Client: The target is gamma-glutamylcyclotransferase-like isoform X1 from Polyneoptera, possibly just one domain of it.

Target sequence: MLLITLDNHKIVSKRRRLCTAAYFTVAYRSIREVSSCCSVDPGQEYETRMVNFGKTMTKSFLYFAYGSNLLTQRIHINNPSAVRKDIGKLMDYRLDFGQPFSKKWDGCPATVVPHTGKHVWGSIWEIDHANISDLDRQEGVPQNIYFPIQVSIQTESGKTYNCRSYQLCKTPEAEEVLPPERQPSQIYLDVIIKGAIESGLPTSYIEELKRIPNNGSKGNLETPISFPSEFT

Starting nanobody, numbered sequentially along the chain: QVQLQESGGGLVQPGGSLRLSCAASGSPISSYLVGWYRQPPGKQREWVATIAADGRIYYADSVKGRFAISRDNAKNTVYLQMNDLKPEDTAVYYCNAFRPGDNSWGQGTQVTVSS

Predicted structure:
């Protein structure tokens, strides 16, 4: 017999960041109350924390990473103060890959996209508050590549954390098979998978990451990310 | 939660060596991702080196070739061998052990590189 529920997934999968920007344009008198990918204030609605690192109290914020910044070596290139605090899930989002094409990675970068019933695993990093603009710059916020979002992350212990994270301004549509023009490079996916393993993300999730198609590219990184021998 | 105790810091001349120890108790250190961090005087904390549970090792560019992280599972201890020390290596050094559900820090050990 015919399936009754086919249309629900298409409604969710058509949610676009450009549609959010169009809402923003149409309802401009409520602009200051609604975040958009083009003009998000990085200082608004993010959690600032005071932390005791040894004997020094420092203001910090939490960053949820689901892409290349899962890997210790990668995140510390641009964020030397970053310290991994925990891992968790971002509920009702999917992991996806989209535009713009990254010349550095020679492939499409990762994003999260609202999607009821899906989730994304990642690491929670604690970063010195003074470095929030450095993180935004790395994510291309001034160039409208990514925009900051504030998300609630569920840990396995049942704690939740309010984290800064990043979503591509250009929202990809959900596809059953990731089309070639949106595929990550081989090196980019390798960094994500190694970071996921290092973080201790669930084995079943790591196996899902390994099934993501890639374009075979080794990338064009200025400083190569070296991987230690895998036999250890 | 694992308990960590750093030791081995001290005063050393430029070009000298020190070995830091991060002794763990309460849980096997081999099940953790273990990192060394440092905080120079008046500066932000910064990552130095990491040894993952599976044995993968990473270094910050500023210490690569001079520092070596290692793990002795029988002694439940992670080491940081620091060679060719420079004044800019002066900092309090901290050990961190991470796995899901357990994020633990030592209290730090002072390293001073000065003539």
């Amino acid at each position: 017999m015919l399936l009754i529920t086919l249309d629900n997934h298409k409604i969710v999968s058509k949610r676009r960041r450009l549609c959010t920007a169009a809402y923003f344009t149409v309802a401009y008198r409520s602009i200051r109350e609604v975040s958009s990918c083009c003009s998000v204030d990085p200082g608004q609605e993010y959690e600032t924390r005071m932390v005791n690192f040894g004997k020094t109290m420092t203001k910090s914020f939490l960053y949820f990473a689901y892409g290349s910044n899962l890997l210790t070596q990668r995140i510390h290139i641009n964020n030397p103060s970053a310290v991994r605090k925990d891992i968790g899930k971002l509920m009702d989002y999917r992991l996806d890959f989209g535009q713009p094409f990254s010349k550095k990675w020679d492939g499409c970068p990762a994003t999260v996209v609202p999607h009821t019933g899906k989730h994304v695993w990642g690491s929670i990093w604690e970063i010195d508050h003074a470095n929030i603009s450095d993180l935004d710059r790395q994510e291309g916020v001034p160039q409208n590549i990514y925009f900051p979002i504030q998300v609630s992350i569920q840990t396995e212990s049942g704690k939740t954390y309010n984290c800064r994270s990043y979503q591509l301004c250009k929202t990809p549509e959900a596809e059953e098979v990731l089309p070639p023009e949106r595929q990550p490079s081989q090196i980019y996916l390798d960094v994500i998978i190694k970071g996921a393993i290092e973080s201790g993300l669930p084995t079943s999730y790591i196996e899902e990451l390994k099934r993501i198609p890639n374009n075979g590219s080794k990338g064009n990184l200025e400083t190569p990310i070296s991987f230690p021998s895998e036999f250890t | 939660q694992v308990q960590l105790q750093e030791s081995g810091g001290g005063l050393v001349q430029p070009g000298g060596s020190l070995r830091l120890s991060c002794a763990a108790s309460g849980s096997p250190i081999s099940s953790y991702l273990v990192g060394w961090y440092r905080q120079p005087p008046g500066k932000q904390r910064e990552w130095v080196a990491t040894i993952a549970a599976d044995g993968r090792i990473y270094y910050a560019d500023s210490v690569k070739g001079r520092f070596a992280i290692s793990r002795d599972n029988a002694k439940n201890t992670v080491y940081l061998q620091m060679n060719d020390l420079k004044p800019e290596d002066t900092a309090v050094y901290y050990c961190n052990a991470f796995r899901p559900g357990d994020n633990s820090w030592g209290q730090g050990t002072q390293v001073t590189v000065s003539s």

Consultant: All the structures and outcomes here are model-based predictions, and none has been tested experimentally.

Client: Would you expect Asn103Asp, in CDR3, to loosen the binder's hold on the target?

Consultant: Yes, the predicted hold is far looser. The binder's Asn103 hydrogen bonds to the backbone of the target's Arg84 and Lys85. Asp103 keeps no consistent contact, and the nanobody docks differently. Aspartate is about the same size, but it gives up the amide's hydrogen bond donor and adds a negative charge, and either change could spoil the pairing with that strand. The starting design remains the current lead.

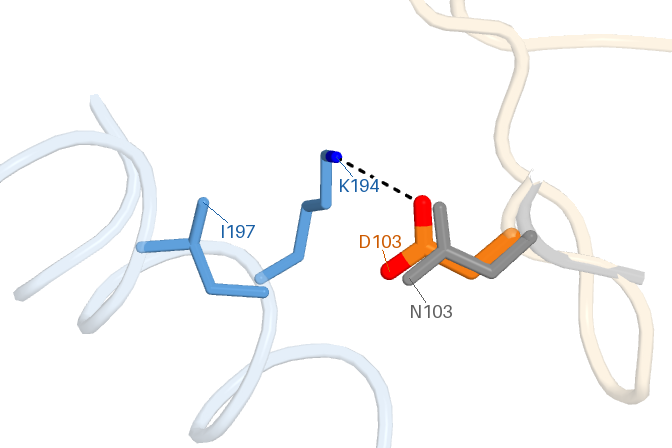
Asn103Asp in superimposed models, with the old side chain gray, the new one orange and the target's Lys194 and Ile197 blue. The close-ups each come from a single predicted structure, whose polar contacts are dashed; the discussion ignores those that don't recur across predictions.

Client: With Pro100Leu, also in CDR3, would the binder hold on more firmly?

Consultant: No, much less firmly, according to the prediction. Pro100 rests against the target's Ile87 and Gly200, whereas the leucine design has no reliable placement on the target. Proline is compact and restricts the backbone, so it may both fit this spot and shape the loop in a way leucine cannot.

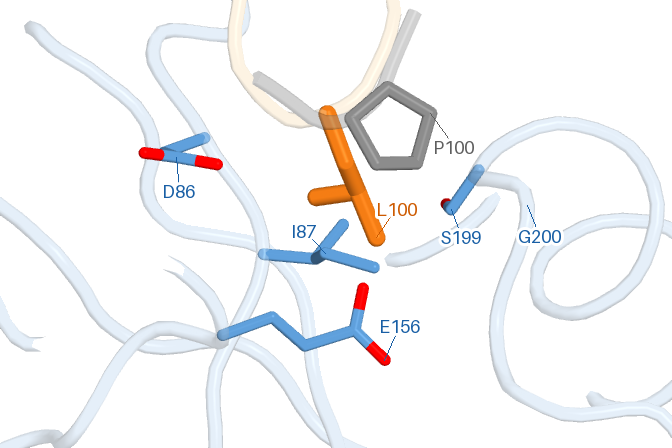
Pro100Leu in superimposed models, near the target's Asp86, Ile87, Glu156, Ser199 and Gly200.

Client: Is complex formation favored or disfavored by Pro28Ile in CDR1?

Consultant: Neither; predicted formation is about the same. Neither proline nor isoleucine makes lasting contact with the target from this position, which probably explains why the swap matters so little. The mutation is not carried forward.

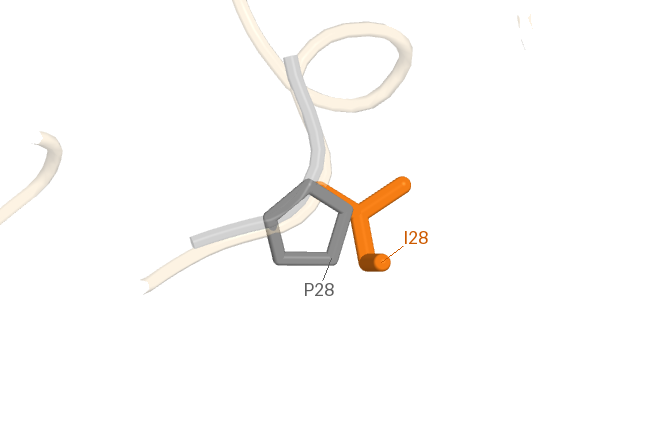
Pro28Ile, with no target residue close enough to be drawn.

Client: Would Leu33Phe, further along CDR1, likely compromise the hold?

Consultant: Yes, it is predicted to compromise it severely. The binder's Leu33 lies against the target's Glu198. Phe33 keeps that contact and also reaches Thr72, while the binder's Tyr37 gains a hydrogen bond to the backbone of the target's Ala82. These additions do not explain the decline, though a rigid ring may fit poorly between the two helical residues. Leu33 stays.

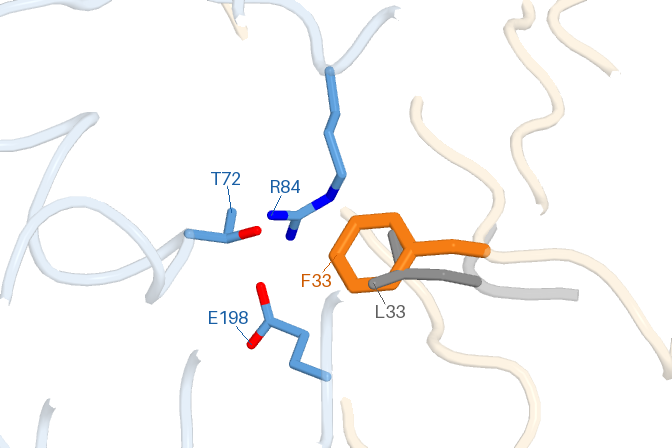
Leu33Phe beside the target's Thr72, Arg84 and Glu198.

Client: Would you expect Phe98Met in CDR3 to loosen the hold?

Consultant: Yes, the modelled hold loosens greatly. The binder's Phe98 lies along the target's Arg84, Lys85 and Asp86, and with methionine no dependable docked arrangement emerges. Although those target residues are charged, their backbone and the carbon portions of their side chains offer a surface for packing. A flat ring probably covers it better than a slender, flexible chain.

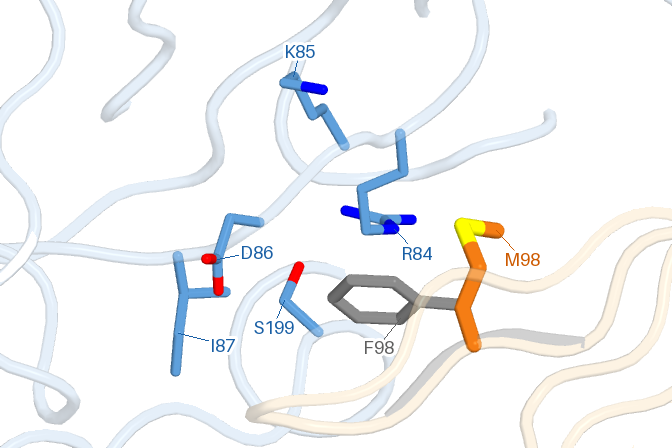
Phe98Met in superimposed models, with the target's Arg84, Lys85, Asp86, Ile87 and Ser199.

Client: If the binder carried Ala52Leu in CDR2, would it hold the target more firmly?

Consultant: Yes, it is predicted to hold more firmly. Ala52 has no regular contact with the target, but Leu52 reaches Glu198, plausibly settling against the carbon stem of that side chain. Other contacts shift too. The backbone of the binder's Gly101 gains a hydrogen bond to the target's Asp86, the binder's Leu33 leaves Glu198, and its Gln44 loses a hydrogen bond to the target's Asp128. The benefit may therefore come partly from this wider adjustment. This design becomes the current lead.

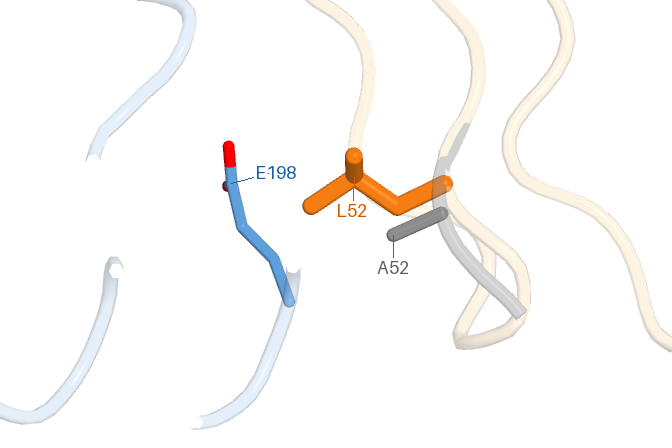
Ala52Leu next to the target's Glu198.

Client: Does Arg56Ile, in the same loop, favor or disfavor complex formation?

Consultant: It strongly disfavors it in the prediction. The binder's Arg56 touches the target's Pro228 in the starting design, but has no persistent partner in the current lead. Even so, the isoleucine design cannot be placed on the target with confidence. The contacts leave this unexplained; losing a positive charge or disturbing CDR2 are only possibilities. The current lead keeps Arg56.

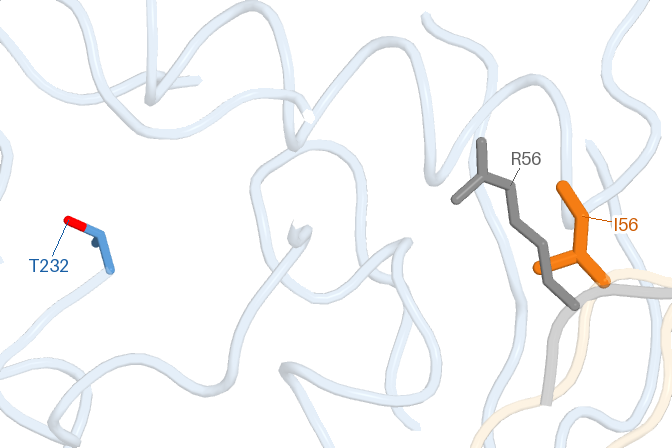
Arg56Ile with the target's Thr232.

Client: Is Pro100Ser likely to compromise the binder's hold?

Consultant: Yes, the expected hold is much weaker. Serine keeps proline's contact with the target's Ile87 and adds a hydrogen bond to Glu156, but it no longer touches Gly200. The new polar contact apparently cannot make up for the packing and backbone restraint that the ring supplies.

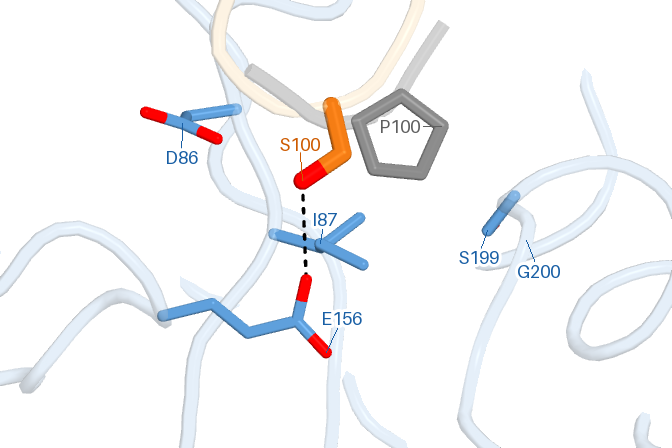
Pro100Ser among the target's Asp86, Ile87, Glu156, Ser199 and Gly200.

Client: Should we expect Leu52Phe to loosen the hold?

Consultant: Yes, it loosens sharply in the model. Phe52 still meets the target's Glu198 and extends to Thr72, and the binder's Arg56 gains a salt bridge with Glu198. Those gains do not account for the result. As at position 33, a phenylalanine spanning Thr72 and Glu198 fares worse than leucine, which suggests that this area suits a smaller aliphatic side chain. Leu52 stays.

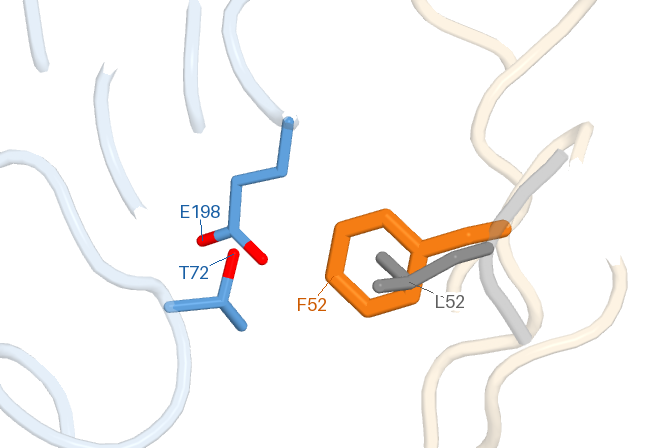
Leu52Phe beside the target's Thr72 and Glu198.

Client: With Leu52 now in place, would Pro100Leu give a firmer hold?

Consultant: No, the predicted hold is again far less firm. This time the design has a defined position, in which Leu100 touches the target's Ile87 but not Gly200. The binder's Phe98 also loses contact with the target's Lys85, and its Gly101 loses the backbone hydrogen bond to Asp86. Losses on both sides of the mutation suggest that proline helps position its neighbors in CDR3.

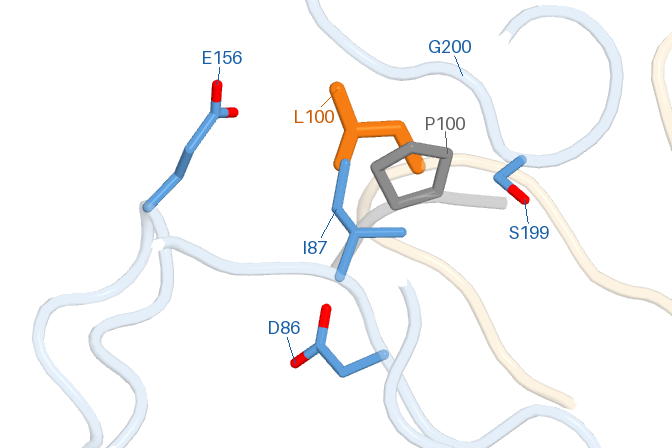
Pro100Leu with the target's Asp86, Ile87, Glu156, Ser199 and Gly200.

Client: Is complex formation favored or disfavored by Gly101Asn?

Consultant: It is predicted to be disfavored, though less drastically than with the mutations at position 100. The binder's Gly101 hydrogen bonds through its backbone to the target's Asp86, while Asn101 only grazes Asp86, Glu156 and Ser157. Having no side chain, glycine may let the loop bend or approach closely enough to make that bond. The current lead is unchanged.

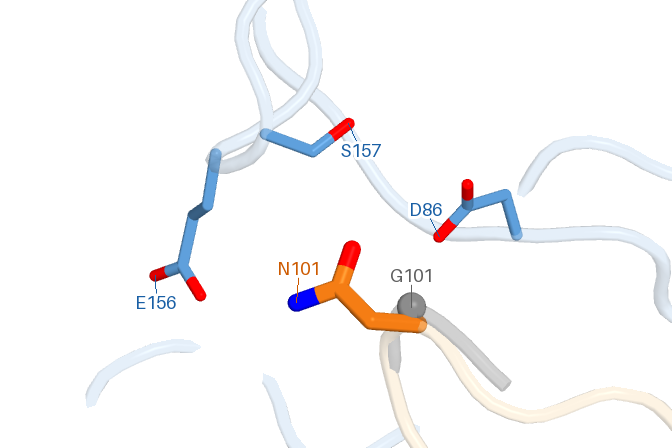
Gly101Asn near the target's Asp86, Glu156 and Ser157.

Client: Would Asn103Arg likely compromise the hold?

Consultant: Unlikely; the hold is predicted to tighten. Arginine keeps the hydrogen bond to the backbone of the target's Arg84, replaces the one to Lys85 with packing against that residue, and forms a salt bridge with the target's Glu126. It also brings a positive charge close to Lys85, but the gains seem to outweigh that repulsion. Its long side chain can lie along the strand while presenting a charged, hydrogen-donating tip. This design, carrying Leu52 and Arg103, becomes the current lead.

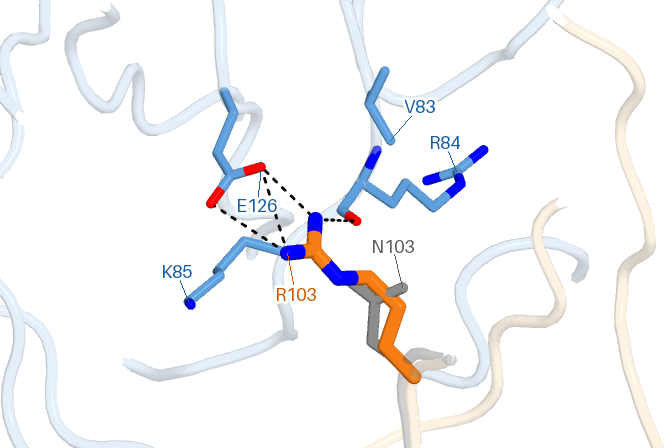
Asn103Arg with the target's Val83, Arg84, Lys85 and Glu126.

Client: Would you expect Arg103Asp to loosen the hold?

Consultant: Yes, the computed hold is far looser. The hydrogen bond to the target's Arg84, the packing against Lys85 and the salt bridge with Glu126 all disappear, and the binder adopts another orientation. Asparagine and arginine can both donate hydrogen bonds from their side chains, whereas aspartate cannot and may be repelled by Glu126. That reading fits both aspartate designs. Arg103 stays.

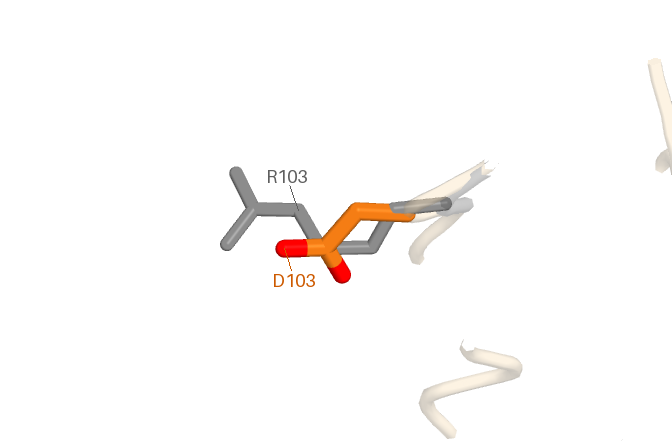
Arg103Asp in superimposed models, with no target residue close enough to be drawn.

Client: Would the binder hold on more firmly with Pro100Ala?

Consultant: No, it is expected to hold much less firmly. Alanine still touches the target's Ile87 but loses Gly200, and the binder's framework residue Arg45 loses contact with the target's Val83. Since larger, polar and small replacements all fare badly, size alone is unlikely to be the reason. The proline ring itself seems to matter.

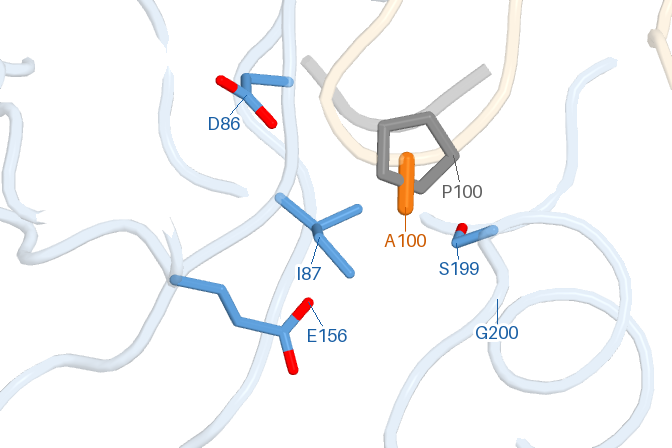
Pro100Ala near the target's Asp86, Ile87, Glu156, Ser199 and Gly200.

Client: Is complex formation favored or disfavored by Leu52Lys?

Consultant: Heavily disfavored, the prediction says. Leu52 sits against the target's Glu198, so lysine might seem a natural partner, yet this design yields no trustworthy arrangement of the complex. With no new contacts to inspect, the cause is uncertain, but the position may need nonpolar packing more than an opposite charge.

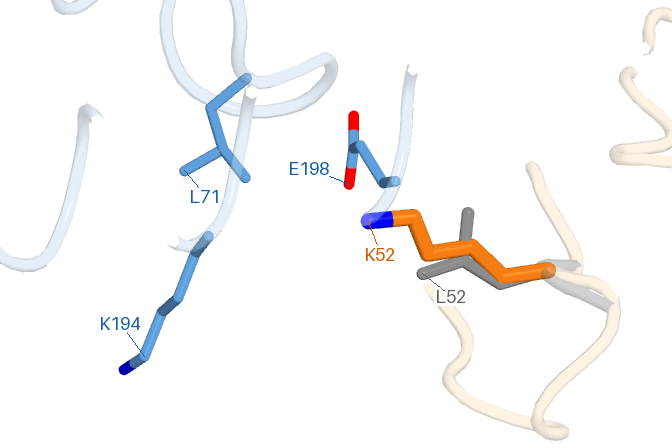
Leu52Lys in superimposed models, with the target's Leu71, Lys194 and Glu198.

Client: Which design comes out best overall?

Consultant: The one carrying Ala52Leu and Asn103Arg. It is predicted to bind better than the starting nanobody, and its interface is modelled with confidence.

Final sequence: QVQLQESGGGLVQPGGSLRLSCAASGSPISSYLVGWYRQPPGKQREWVATILADGRIYYADSVKGRFAISRDNAKNTVYLQMNDLKPEDTAVYYCNAFRPGDRSWGQGTQVTVSS

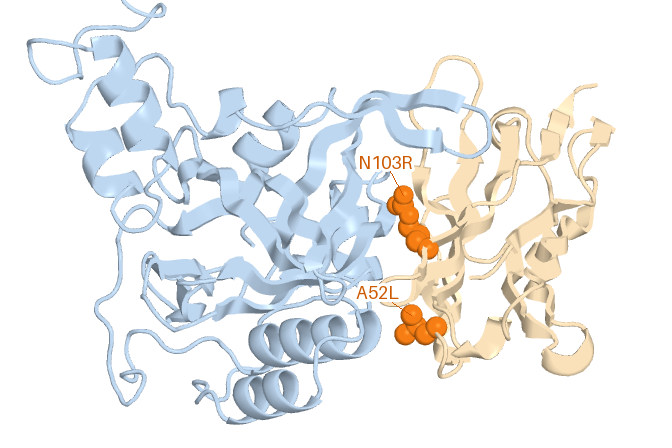
The whole final complex, with the target pale blue, the binder pale orange and the side chains at positions 52 and 103 as orange spheres.

Client: What does this target want from a binder?

Consultant: The predictions favor a CDR3 fitted closely to the target's strand from Arg84 to Ile87. That means an aromatic ring at binder position 98, proline at 100 against Ile87 and Gly200, and glycine at 101 for the backbone bond to Asp86. Position 103 does best with a long, positive hydrogen bond donor that reaches both the Arg84 backbone and Glu126. In CDR2, they favor a medium-sized aliphatic side chain at 52 against Glu198, and keeping Arg56, for reasons that remain unclear.

The framework supplies much of the remaining interface. The binder's Tyr37, Arg45, Tyr94 and Trp105 together cover the target's Phe53 and Val83, and its Gln44 meets Asp128 and Asn131. Its Trp47, with Tyr58 from CDR2, lies against the helix bearing the target's Thr72, Gln73 and His76. None of these is mutated here, so their importance is inferred from contacts alone.

The predictions argue against aspartate at 103, methionine at 98, asparagine at 101, replacing Pro100, phenylalanine at 33 or 52, and lysine at 52. They reward side chains that suit the local shape and chemistry, and an extra contact alone does not guarantee a firmer predicted hold.